The target, the FAD-binding FR-type domain of NADH-cytochrome b5 reductase 2 from Pyricularia oryzae, has the sequence: KGFVSLQLDDVEVVNHNTKRLRFKLPEDDMVSGLHVASALLTKFKPEGAEKPVLRPYTPISDEDQKGYLDLIVKKYEGGPMSTHIHELVPGQKLDFKGPLPKYEWS

The starting binder, a nanobody (VHH) of 116 residues, has the sequence: EVQLVESGGGLVQPGRSLTLSCAASGFTVSDLNNGWYRQAPGKQRELVAAIRRGYITYADSVKGRFTISRDNAKNSIYLQMNSLRPEDTALYYCAAYHYDTGKFYWGQGTQVTVSS

Residues are numbered sequentially along each chain, not by an antibody scheme. The site centres on target residues H84 to K93, which run from a helix (H84, H86, E87) through a hydrophobic loop (L88, V89, P90) into a strand (G91, Q92, K93). It also takes in the target's V11, V13, K19, K75 and F44 to E47. All structures and outcomes described here are model predictions, and none comes from experiment. Each design is made from and compared with the best so far, called the working design.

The first design, I56T, replaces a CDR2 isoleucine that has no stable contact with the target. For this variant, the predicted strength of binding is about unchanged. The threonine also finds no partner, which probably explains the indifference, and the starting binder remains the working design.

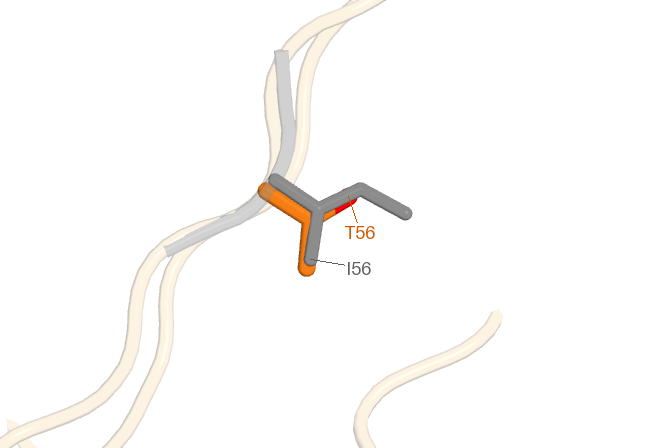
The I56T replacement, with no target residue near enough to draw; close-ups show the old side chain in gray, the new in orange and target residues in blue. Dashes in these pictures mark polar contacts in a single prediction; a bond that most other predictions lack is treated as absent in the text.

L32Y+T57S+Y97W alters all three CDRs. Beforehand, binder L32 makes no lasting contact, T57 hydrogen-bonds to target Q92, and Y97 hydrogen-bonds to target K19 while resting on V89. The combination is predicted to impair binding and is set aside. S57 keeps its bond and Y32 stays unengaged, but W97 retains only the V89 contact. The bulkier indole may fit poorly, although the three replacements cannot be judged separately.

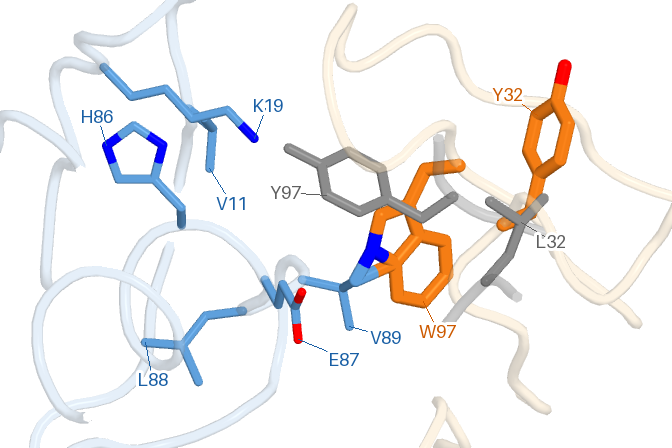
Y97W and L32Y, with target V11, K19 and H86 to V89.

N33P replaces a CDR1 asparagine that lies against target V89 and hydrogen-bonds to Q92 and the backbone of E87. Under N33P, the computed affinity moves downward, and the replacement is not adopted. Proline still meets V89 but cannot donate hydrogen bonds. Binder R52 takes over both polar partners, apparently without making up the loss, and binder A50 parts from target Q92.

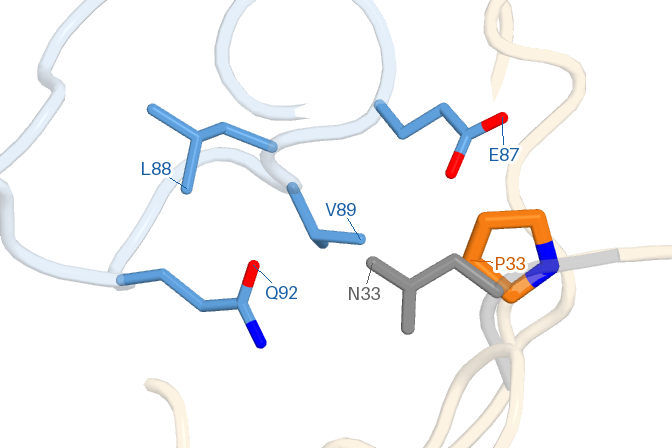
N33P, with target E87, L88, V89 and Q92.

D100R reverses the charge of a CDR3 residue that only grazes target V13. After D100R, the nanobody is expected to bind tighter, and this becomes the working design. The arginine sits near target K75, a like charge, so its own contacts do not explain the gain. The benefit may be indirect: binder Y99 gains a hydrogen bond to K75 and contact with target H86, and binder Y97 reaches target P90.

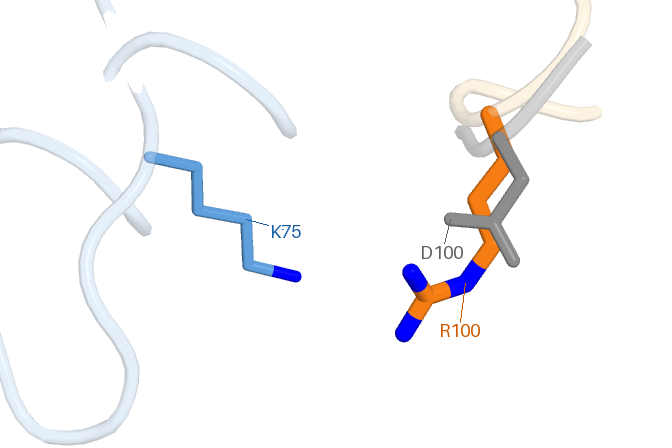
D100R, with target K75.

G102A adds a methyl group to a CDR3 glycine in marginal contact with target V13. With G102A in place, modelled binding rises, and the replacement is carried forward. The alanine settles against target V11, probably burying a small hydrophobic patch that glycine cannot cover, and it may also stiffen the loop.

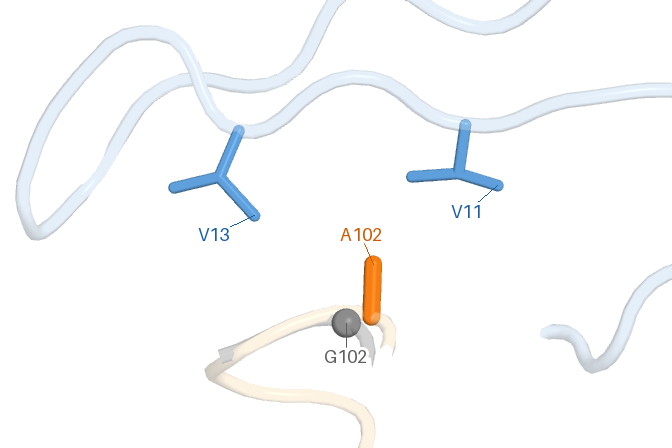
G102A, with target V11 and V13.

N33P+I56T+F104M joins two earlier replacements to a new one in CDR3. In the working design, binder N33 hydrogen-bonds to the backbone of target E87, I56 has no settled partner, and F104 covers target V89 and P90. Set against that design, the variant is a stronger predicted binder, and all three replacements are kept.

P33 now rests on target V89, while M104 only brushes P90. CDR2 engages target E47 through hydrogen bonds from T56 and the backbone of G54. Binder L47 also reaches target V89, and binder Y97 reaches L88. Since N33P alone is unfavourable in the starting binder and I56T alone is neutral, their effects may depend on context, but no single replacement can be credited.

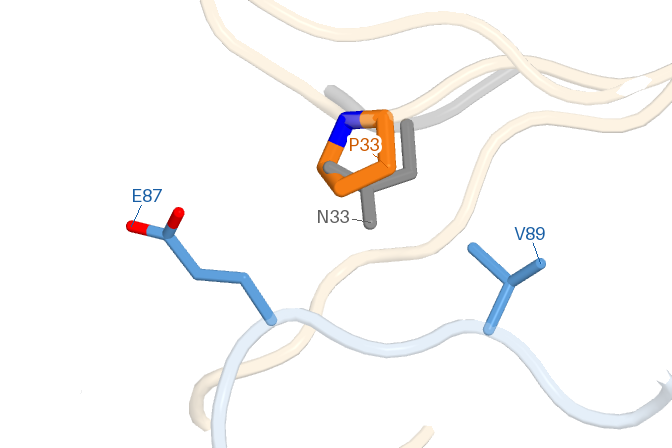
N33P, with target E87 and V89.

G54K puts a long, charged side chain on the CDR2 glycine whose backbone pairs with that of target E47. For this variant, the predicted strength of binding shrinks sharply, so glycine stays. The lysine leans on E47, but the backbone bonds from positions 54 and 56 disappear, and binder Y55 leaves target H84. The loop may need a conformation or a closeness of approach that only glycine allows.

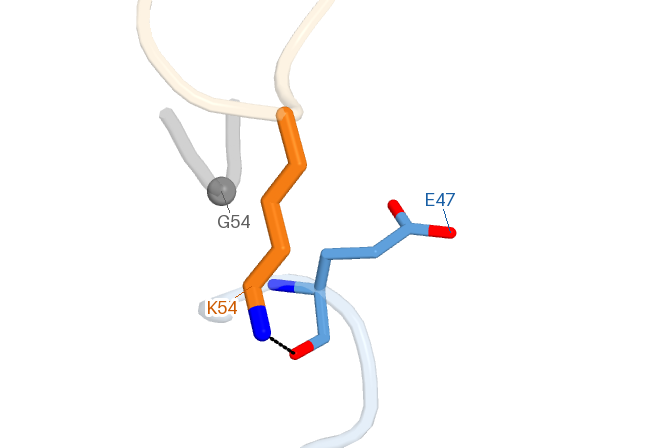
G54K, with target E47.

Y97H changes the CDR3 tyrosine that now spans target L88, V89 and P90. In the model it severely impairs binding, and it is discarded. Histidine keeps V89 and hydrogen-bonds to the backbone of L88, but no longer packs against L88 or P90. A smaller, more polar ring probably covers this hydrophobic loop too poorly for a hydrogen bond to compensate.

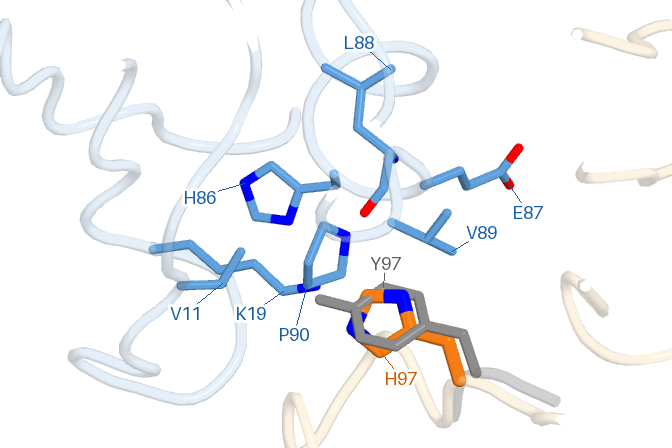
Y97H, with target V11, K19 and H86 to P90.

G54V returns to the glycine paired with target E47, this time with a branched hydrophobic residue. Under G54V, the computed affinity moves far downward, and the working design stands. Valine scarcely reaches E47, and binder L47, A50 and Y55 lose contact with target V89, Q92 and H84, respectively. Such scattered losses suggest that a side chain here shifts how the whole nanobody sits.

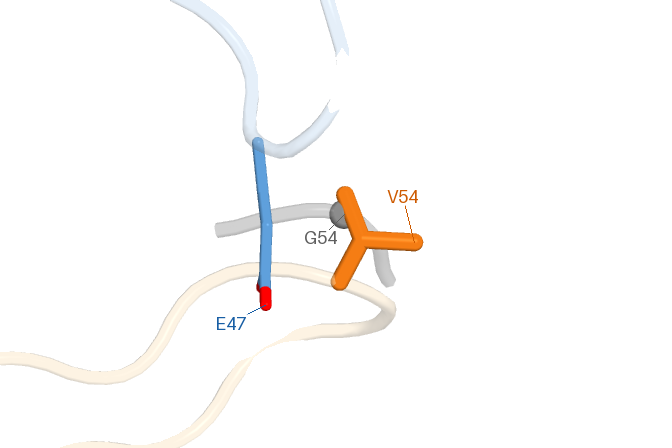
G54V, with target E47.

Y99F removes the hydroxyl from a CDR3 tyrosine that lies against target E87 and hydrogen-bonds through its backbone to K19. After Y99F, the nanobody is expected to bind much as before, and tyrosine is retained. Phenylalanine preserves both interactions, so the hydroxyl appears dispensable.

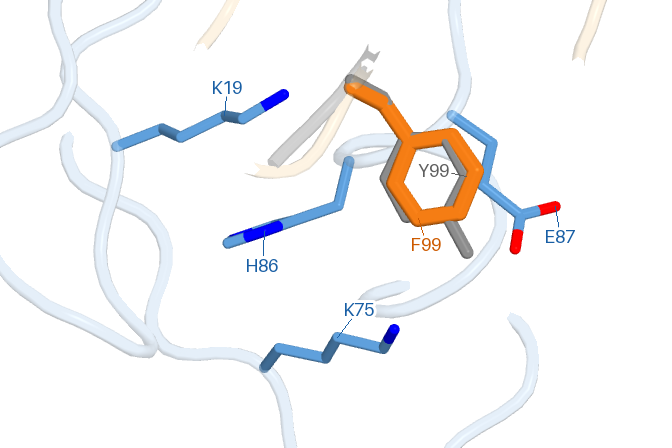
Y99F, with target K19, K75, H86 and E87.

Y55T replaces the CDR2 tyrosine whose ring sits against target F44 and H84. With Y55T in place, modelled binding falls steeply, and the replacement is dropped. Threonine reaches neither ring and only skims target E47, while the neighbouring backbone bonds to E47 are lost. A new salt bridge from binder R53 to target E87 does not rescue the design, suggesting that the aromatic packing anchors CDR2.

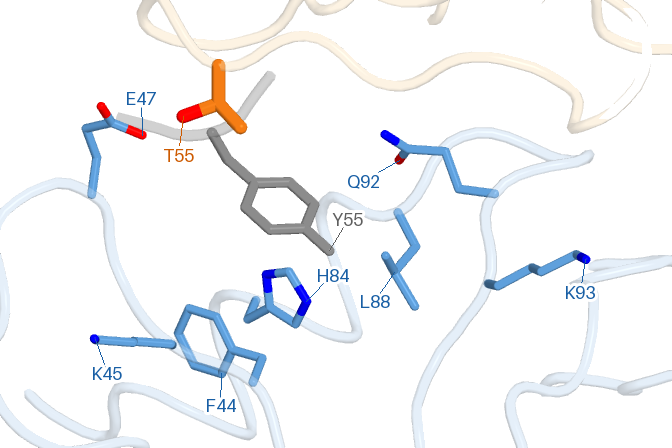
Y55T, with target residues including F44, E47, H84 and Q92.

Y99H offers a smaller, more polar ring at the position that meets target K19 and E87. Set against the working design, this variant is predicted to be a roughly equivalent binder, and it is not adopted. Histidine makes the same contacts as tyrosine. The tolerance plausibly arises because the K19 bond uses the binder's backbone and any of these rings can lie against E87.

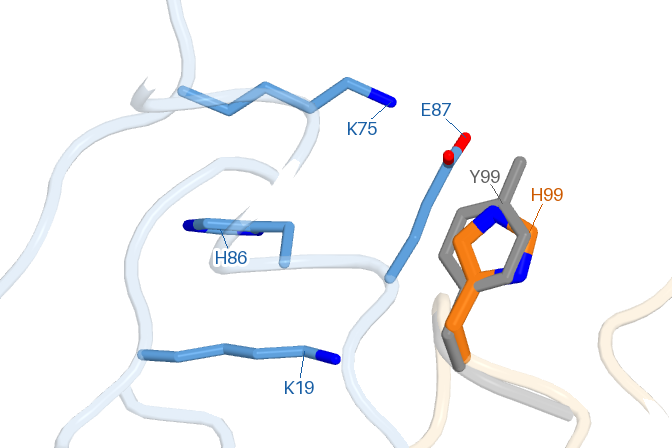
Y99H, with target K19, K75, H86 and E87.

R100W exchanges the CDR3 arginine, at this stage only in glancing contact with target V13, for a large aromatic residue. For this variant, the predicted strength of binding persists, and arginine stays. Tryptophan touches V13 just as lightly. The earlier gain may therefore owe more to removing aspartate than to adding a positive charge.

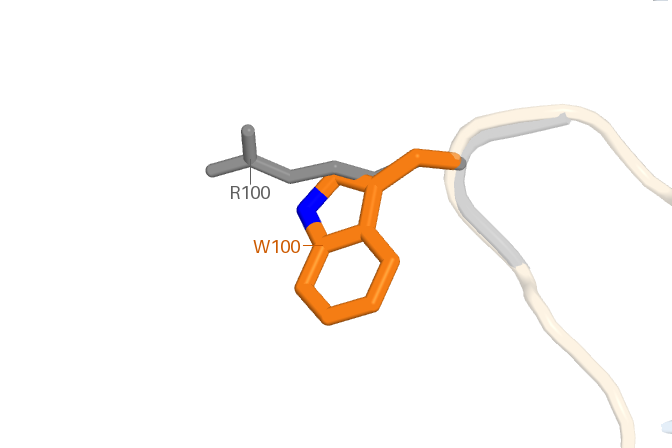
R100W, with no target residue near enough to draw.

M104K introduces a charge where the CDR3 methionine brushes target P90. It is predicted to impair binding greatly and is not kept. Lysine makes the same faint contact, so local packing does not explain the result. Elsewhere, binder L47 leaves target V89 and binder T56 loses its bonds to E47. One possibility is that a charge is costly to accommodate beside the hydrophobic loop.

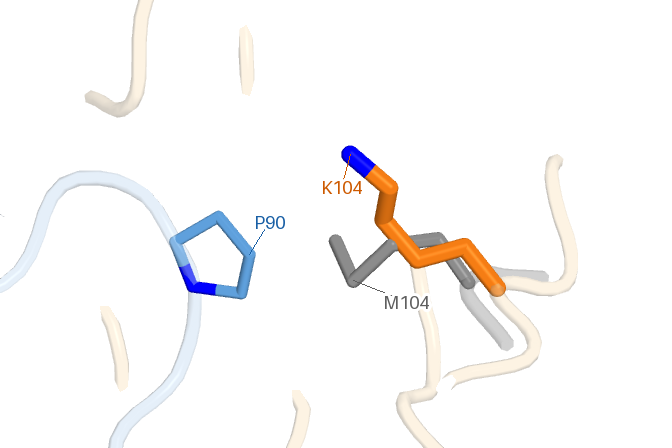
M104K, with target P90.

T56V swaps a hydroxyl for a methyl on the CDR2 threonine that hydrogen-bonds to target E47 through both backbone and side chain. Under T56V, the computed affinity hardly moves, and threonine is retained. Valine has no stable contact, and even the bond between binder G54 and E47 disappears. The hydrogen bonds to E47 thus seem to contribute little net affinity, perhaps because water serves that loop residue about as well.

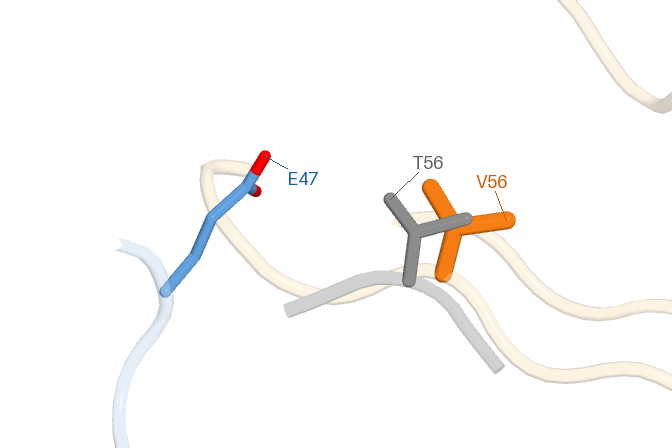
T56V, with target E47.

G54A adds a methyl group to the glycine whose backbone bonds to target E47. After G54A, the nanobody is expected to bind far more loosely, and glycine is kept. Alanine hardly meets E47, binder T56 loses its bonds to it, and binder L47 again leaves target V89. Because T56V sheds the E47 bonds without penalty, the likelier cause is that position 54 needs glycine's backbone freedom or small size.

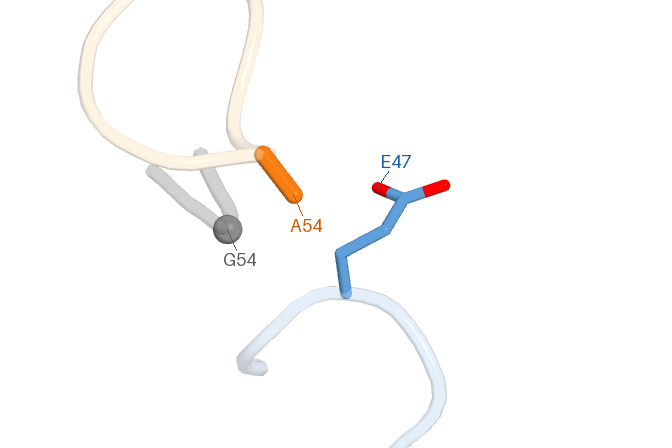
G54A, with target E47.

The best design overall is N33P+I56T+D100R+G102A+F104M, which has a confidently modelled interface and is predicted to bind far better than the starting nanobody. Its sequence is: EVQLVESGGGLVQPGRSLTLSCAASGFTVSDLPNGWYRQAPGKQRELVAAIRRGYTTYADSVKGRFTISRDNAKNSIYLQMNSLRPEDTALYYCAAYHYRTAKMYWGQGTQVTVSS

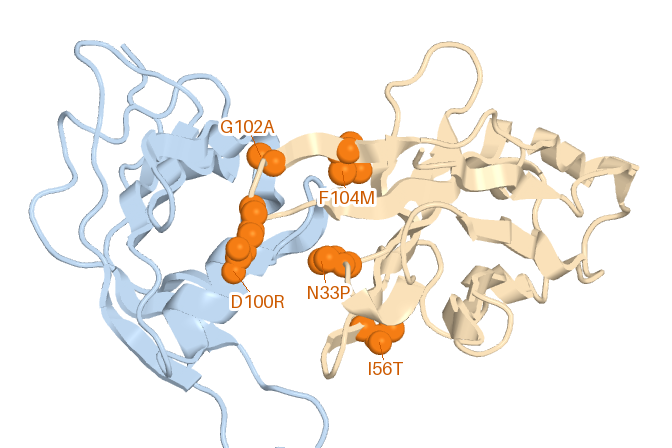
The whole final complex, with the target in pale blue, the binder in pale orange and the side chains that differ from the start as orange spheres.

Against this target, the predictions favour a binder that covers the L88 to P90 loop and nearby surfaces with well-fitted nonpolar side chains. Binder Y97, P33 and L47 gather around target V89, Y55 sets an aromatic ring against target F44 and H84, and A102 offers a small hydrophobic group to target V11. Polar contacts surround them: binder R52 pairs with target E87 and H84, Y37 with the P90 backbone, and T57 with Q92, although none of these is tested alone.

The predictions strongly favour glycine at binder position 54 over lysine, valine and even alanine. They also argue against trading the tyrosines at 55 and 97 for smaller polar residues, against lysine at 104 and against aspartate at 100, while proline at 33 is supported only in combination. There is more freedom at 56 (threonine or valine), 99 (tyrosine, phenylalanine or histidine) and 100 (arginine or tryptophan). Overall, they favour preserving hydrophobic coverage and the shape of CDR2 above adding hydrogen bonds to target E47.